Scientist: The target is a PDZ domain-containing protein from Clupeocephala.

Target sequence: DRCKLHNVALSGGAPWGFTLRGGLEHGEPLIITKVEEGSKAAAVRLQAGDELVTINEVPLNGYRQEAICLVKGSHKTLTLEVKR

Starting minibinder: GIYKRQLLNAMAEYREKLKKYSEAANAIAKYIKKLSKAPEASKEFMDILRKAILKLFAILREARKAGDKEEAKLLRELLMIMSEYWEIFEKMAQ

Computed backbone of the complex, before any changes:
């Protein structure tokens, strides 16, 4: 399972250019549903369908609100670990 | 504002429910104090609320690892409430 983990590092500050859906609030995994063309997320090859599991080295509880708060706390850089 | 007062009251209620779990109770008390000083939905307020939410998620993670079902249940309940208020305040901050 973990052999399919991918790490990406975004730079330059928000907006990062990806959309999340799901989360344990709804009984679902956290999934990236959209990566904006030309965005910082696209530049590092983040993909729709990626499951978000770590943000800034914080392993997620799976709640969307946790992920939102971690992303909003990232100023110049944002690191993500995704399961593909 | 009324939403700030409602959030702080909910946090105080859960601090009491969690009083035997000192890390959780102490964290809640700390953030009640910090939030009460910041103007409702201000950048400062939202920054403090973000940190509070993240701290409580970290404590929830430890409670789940330790099998503390009561602590985890109460923290999850509070975090859902705080998440609802986060969204209200986000709209106000625009």

Colleague: Every structure and binding outcome here is predicted from a modelled interface, not measured.

Scientist: What do the binder mutations L54G and F57V do?

Colleague: Leu54 rests on target Cys69 and Leu70, while Phe57 lies against target Asn61, Tyr63, Gln65 and Glu66. Predicted binding is greatly reduced, with no reliable pose. Both replacements are smaller and probably leave gaps, and glycine may loosen helix 3.

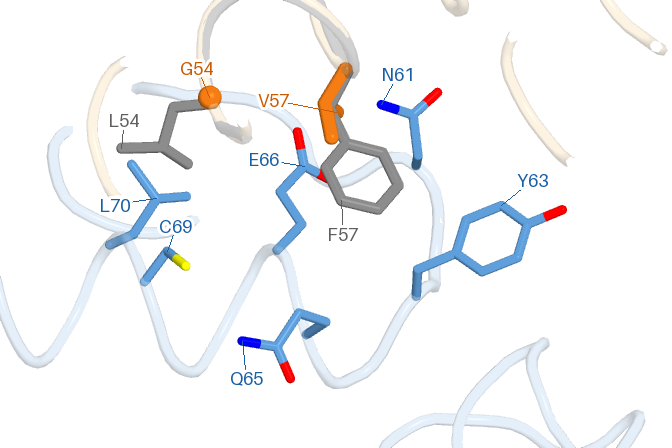
F57V and L54G overlaid on the parent's pose near target Tyr63 and Cys69, with old side chains gray, new ones orange and target residues blue. These views use one predicted model apiece and draw its polar contacts as dashes; the text follows the consensus of the predictions, so the two can differ.

Scientist: How about L54I, F57P, M80K and W86Q?

Colleague: Besides those same two positions, this changes Met80, which touches target Glu25, and Trp86, which touches target Gln65 and Lys72. The variant is expected to be a much weaker binder, and its placement is uncertain. Proline may disrupt helix 3, though its effect isn't isolated.

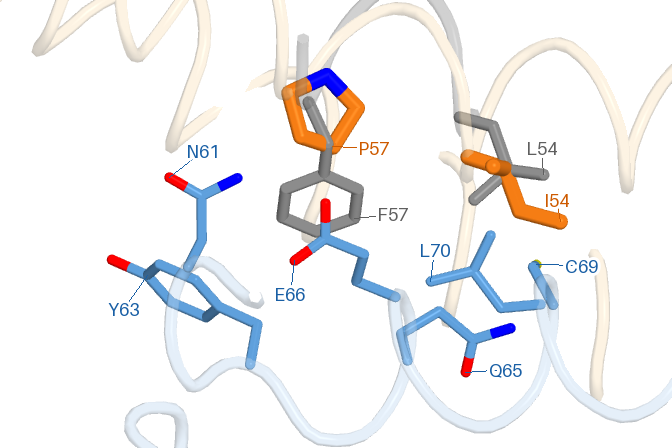
F57P and L54I on the parent's pose, near target Tyr63 and Cys69.

Scientist: And R50E, I53M, F57H and R61K?

Colleague: On one side of Phe57, Arg50 meets target Cys69, Lys72 and Gly73, and Ile53 shares Cys69. On the other, Arg61 hydrogen-bonds to the target's Pro59 backbone and forms a salt bridge with its Glu66. The modelled interface deteriorates sharply. No dependable arrangement emerges, perhaps because packing and charge change together.

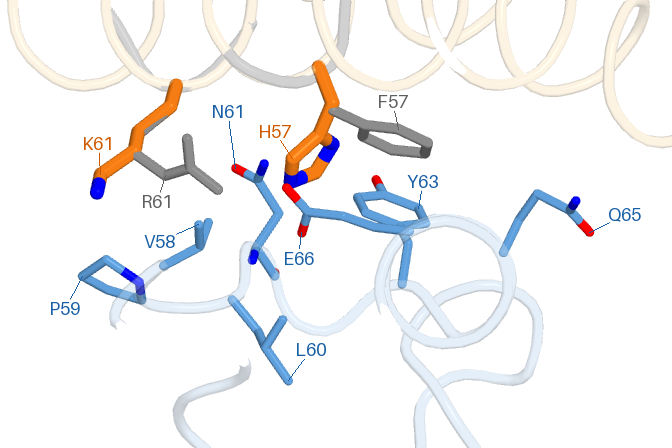
F57H and R61K on the parent's pose, near target Pro59 and Glu66.

Scientist: What happens with R50M and S83L?

Colleague: Arg50 lies by target Cys69, and Ser83 against target Gln65. The predicted effect is strongly negative. Leucine might crowd a spot that fits serine, but without a trustworthy pose that is a guess.

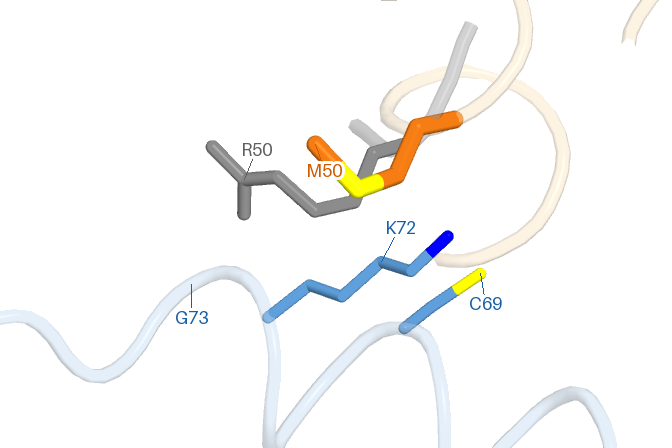
R50M beside target Cys69, Lys72 and Gly73.

Scientist: What about F57Y with M80R?

Colleague: Phe57 covers the patch around target Tyr63, and Met80 touches target Glu25. This variant is predicted to bind far more weakly, with no settled placement. The added hydroxyl may not fit, or arginine may replace methionine's packing poorly despite the nearby acid.

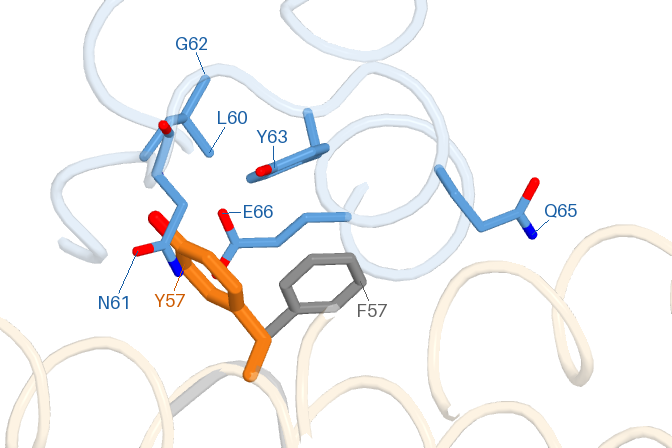
F57Y on the parent's pose, near target Asn61, Tyr63 and Glu66.

Scientist: And F57Q with M80I?

Colleague: The same contacts are involved. Predicted binding is again much reduced, and the docking is unclear. Flexible, polar glutamine plausibly cannot stand in for a flat ring, although isoleucine could contribute.

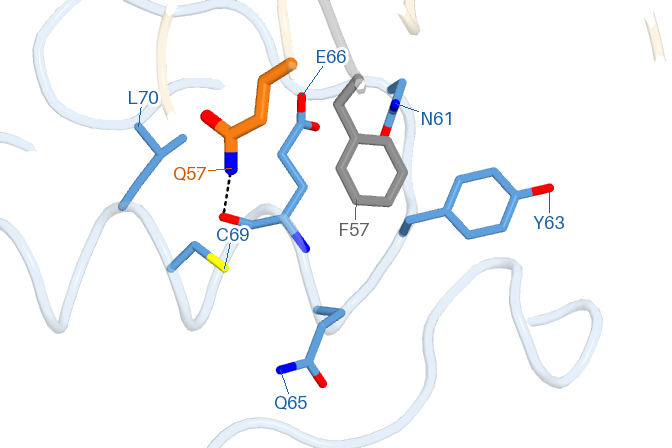
F57Q beside target Asn61, Tyr63, Gln65 and Glu66.

Scientist: What comes of R50A, F57N, M80K and E90D?

Colleague: The first three positions touch target Cys69, Tyr63 and Glu25 respectively, and Glu90 forms a salt bridge with target Lys72. The result is expected to be a far weaker binder, lacking a credible pose. Lost packing is one likely cause, and the shorter aspartate may not reach its partner.

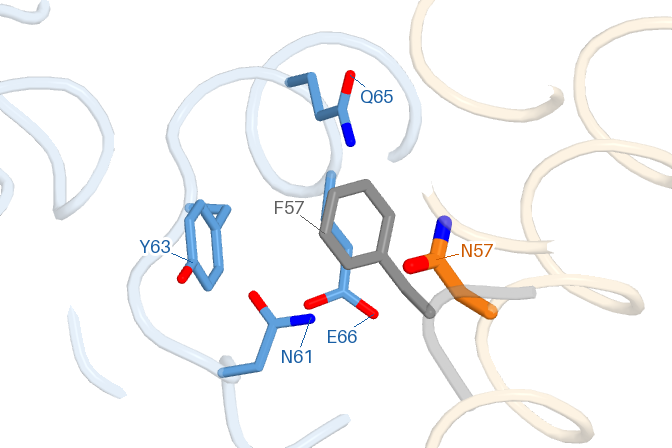
F57N beside target Asn61, Tyr63, Gln65 and Glu66.

Scientist: How do R50K and R76M fare?

Colleague: Arg50 contacts the target helix carrying Cys69, while Arg76 leans on target Tyr63 and hydrogen-bonds to it. The modelled interface deteriorates badly, leaving no clear docking. Methionine cannot donate that hydrogen bond, which may matter, but either mutation could be responsible.

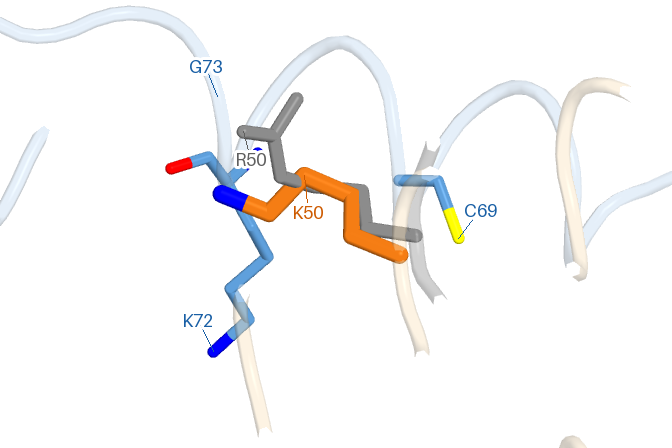
R50K beside target Cys69, Lys72 and Gly73.

Scientist: What about R50N?

Colleague: Arg50 stretches across target Cys69, Lys72 and Gly73. Predicted binding is improved, and this becomes the parent. Asn50 keeps the Cys69 contact and hydrogen-bonds to its backbone, suggesting that a short amide suits this spot. Elsewhere, binder Arg61 now rests on target Pro59, Arg64 bonds to the backbone of target Asn61, and Trp86 reaches target Ile68.

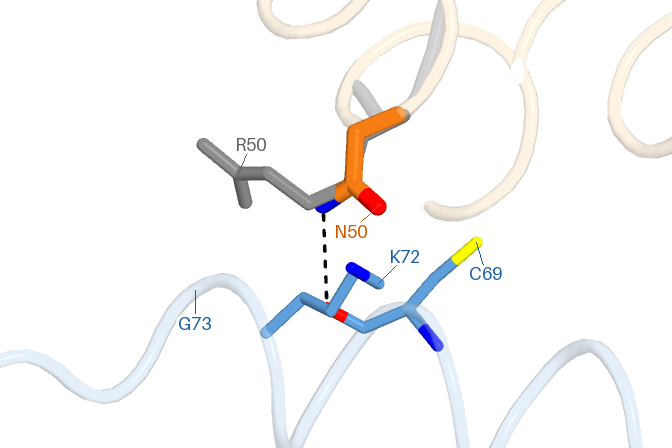
R50N beside target Cys69, Lys72 and Gly73.

Scientist: And R61S with S83Y?

Colleague: Arg61 holds target Pro59 and Glu66, and Ser83 touches target Gln65. The variant is predicted to bind much more weakly and cannot be placed reliably. Serine cannot make the salt bridge, and tyrosine may be too bulky.

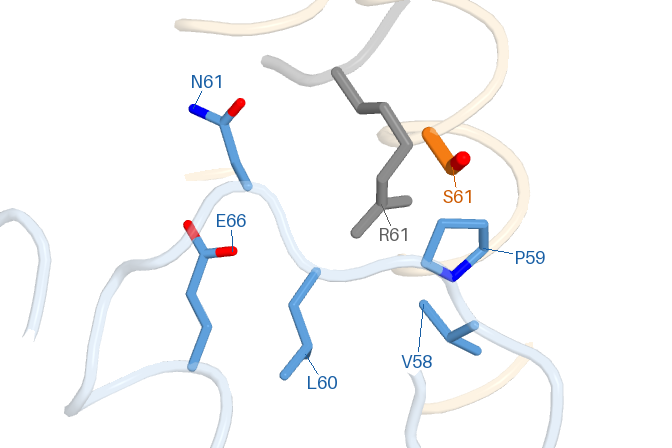
R61S beside target Pro59 and Glu66.

Scientist: What do K73E, M80L, W86Y and A93L do?

Colleague: Met80 now lies on target Glu25 and Tyr63, and Trp86 on target Gln65, Ile68 and Lys72. Binder Lys73 and Ala93 make no lasting contact. Predicted binding is essentially unchanged, so the parent stays. Leu80 keeps both partners, Tyr86 keeps only Gln65, and binder Ile53 picks up that same glutamine. Positions 73 and 93 remain uninvolved. Similar side chains apparently preserve enough packing.

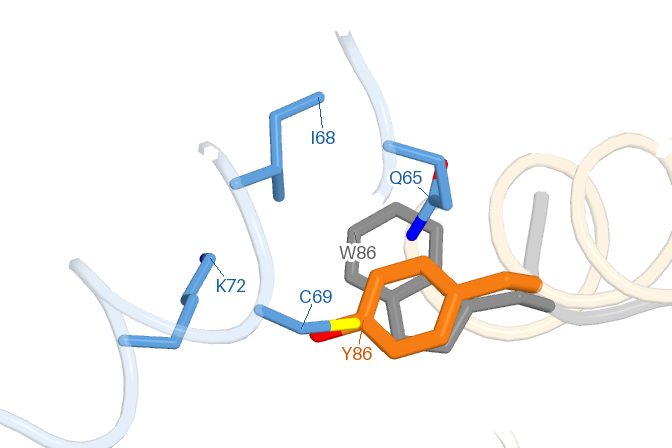
W86Y beside target Gln65, Ile68 and Lys72.

Scientist: How about L54V and E87Q?

Colleague: Leu54 sits on target Cys69 and Leu70, while Glu87 has no regular partner. The predicted effect is positive, and both mutations carry forward. Val54 keeps both contacts and Gln87 just grazes target Gln65. Meanwhile, binder Phe57 loses Gln65, and Arg64 loses its bond to the target Asn61 backbone. These contacts don't explain the gain.

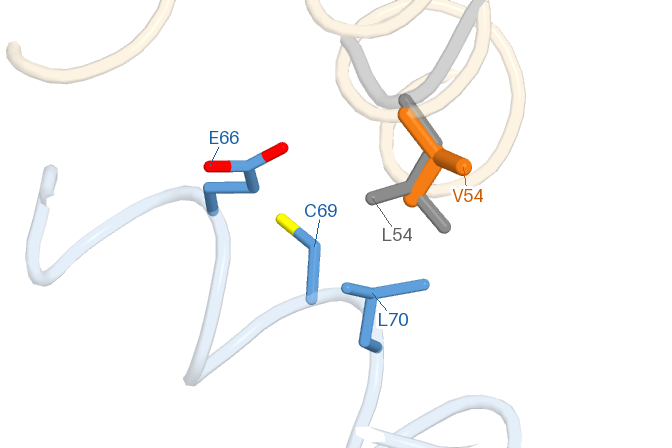
L54V beside target Glu66, Cys69 and Leu70.

Scientist: And N50H, L60P, R61Y and R64K?

Colleague: Asn50 bonds to target Cys69, and Arg61 to target Pro59 and Glu66. Leu60 touches target Asn61, to which Arg64 hydrogen-bonds. Predicted binding is severely reduced, with no convincing pose. Proline probably distorts helix 3, and tyrosine removes the charge that pairs with Glu66.

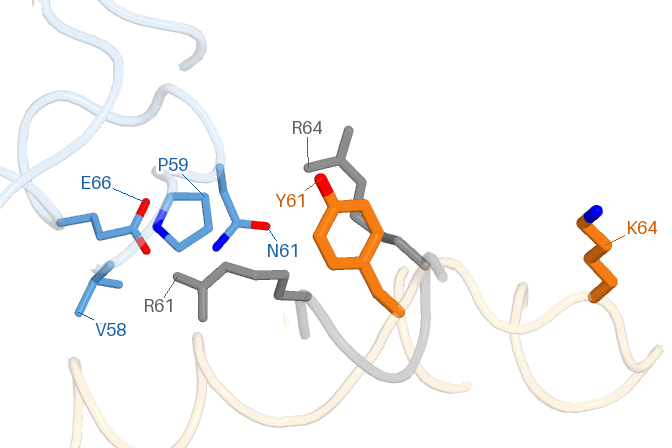
R61Y and R64K on the parent's pose, near target Pro59, Asn61 and Glu66.

Scientist: What does M80N do?

Colleague: Met80 spans target Glu25 and Tyr63. This is expected to be a weaker binder, so it is dropped. Asn80 holds neither contact, probably being too short and polar to pack there.

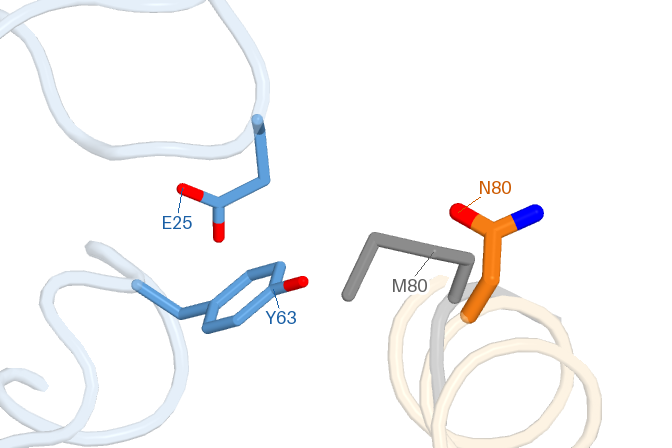
M80N beside target Glu25 and Tyr63.

Scientist: And W86Y alone?

Colleague: Trp86 covers target Gln65, Ile68 and Lys72. The predicted effect is about neutral, and the parent is kept. Tyr86 rests on target Gln65 and Cys69, so either ring seems to serve.

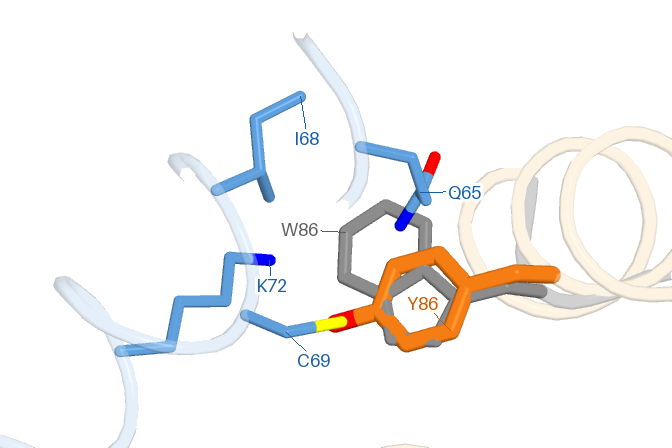
W86Y beside target Gln65, Ile68, Cys69 and Lys72.

Scientist: What if N9K accompanies W86Y?

Colleague: Trp86 has those same three partners, while Asn9, in helix 1, has no stable one. Predicted binding is about unchanged, and neither mutation is kept. Tyr86 again meets target Gln65 and Cys69. Lys9 makes no consistent contact, which probably explains its lack of effect.

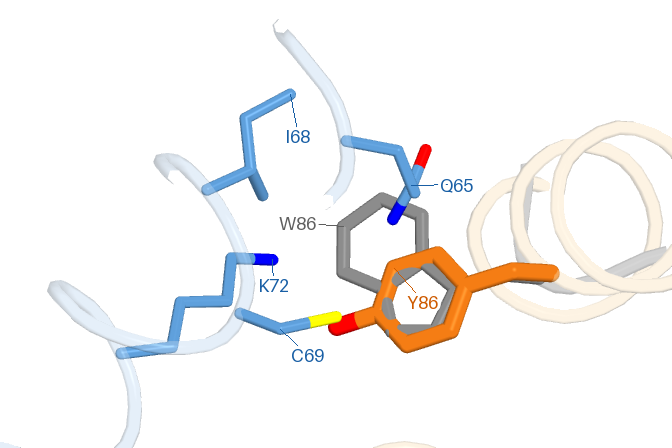
W86Y near target Gln65 and Cys69.

Scientist: How do I53W, V54S, L60Q and S83N fare?

Colleague: Ile53 and Val54 share target Cys69, Val54 also meets target Leu70, Leu60 touches target Asn61, and Ser83 touches target Gln65. The modelled interface deteriorates greatly, and the binder's position becomes uncertain. Tryptophan and asparagine may crowd the surface, while serine and glutamine give up hydrophobic packing.

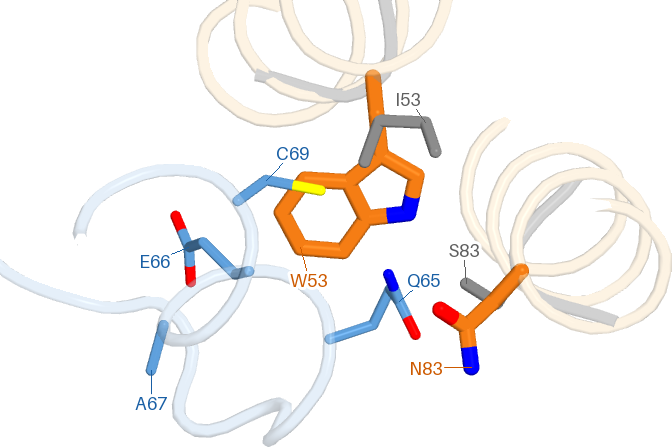
I53W and S83N on the parent's pose, near target Gln65 and Cys69.

Scientist: What about G1D, I53L, R64K and W86Y?

Colleague: Gly1 has no steady partner, Ile53 touches target Cys69, Arg64 bonds to target Asn61, and Trp86 covers target Gln65, Ile68 and Lys72. The variant is predicted to bind more tightly and becomes the parent. Asp1 stays uninvolved, Leu53 and Lys64 preserve their contacts, and Tyr86 rests on Gln65 while hydrogen-bonding to Lys72. Binder Phe57 trades packing against Asn61 for Gln65. The new hydrogen bond may help, but W86Y alone is neutral, so no single mutation earns the credit.

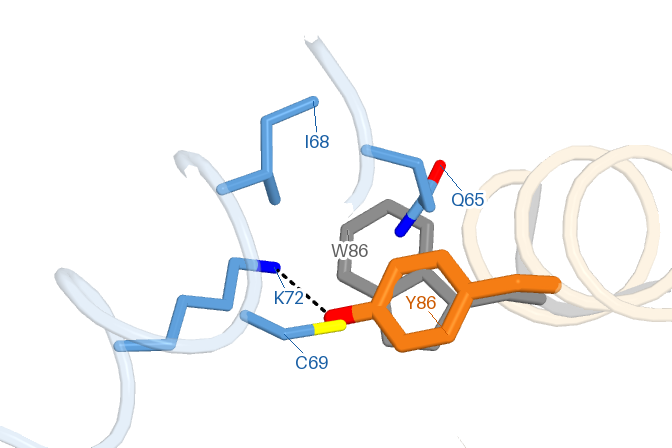
W86Y near target Gln65 and Lys72.

Scientist: Which design is best overall?

Colleague: That one, carrying G1D, R50N, I53L, L54V, R64K, W86Y and E87Q. It is expected to be a much stronger binder than the start, and its interface is modelled with confidence.

Final sequence: DIYKRQLLNAMAEYREKLKKYSEAANAIAKYIKKLSKAPEASKEFMDILNKALVKLFAILREAKKAGDKEEAKLLRELLMIMSEYYQIFEKMAQ

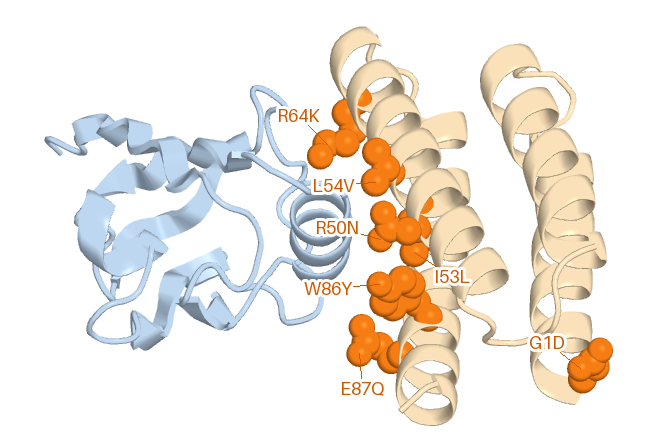
The whole final complex, with the target pale blue, the binder pale orange and side chains that differ from the start as orange spheres.

Scientist: So what does this target want from a binder?

Colleague: The predictions favor two helices gathered around the target's stretch from Gln65 to Lys72 and the adjoining loop. On binder helix 3, they favor a short amide at 50 to bond with the target Cys69 backbone, and moderate aliphatic side chains at 53 and 54 to cover target Cys69 and Leu70. Further along, Phe57 lies by target Tyr63, Arg61 links target Pro59 and Glu66, and Leu60 and a basic residue at 64 meet target Asn61.

On helix 4, they favor Arg76 against target Tyr63, methionine or leucine at 80, a small serine at 83 and an aromatic ring at 86. In the final model, Gln87 hydrogen-bonds to target Gln65, and Glu90 pairs with target Lys72.

The predictions disfavor asparagine at binder position 80. They also argue against proline in helix 3, replacing Phe57 or Arg61, glycine or serine at 54, and added bulk at 53 or 83, though these warnings are less certain because they come from combined mutations.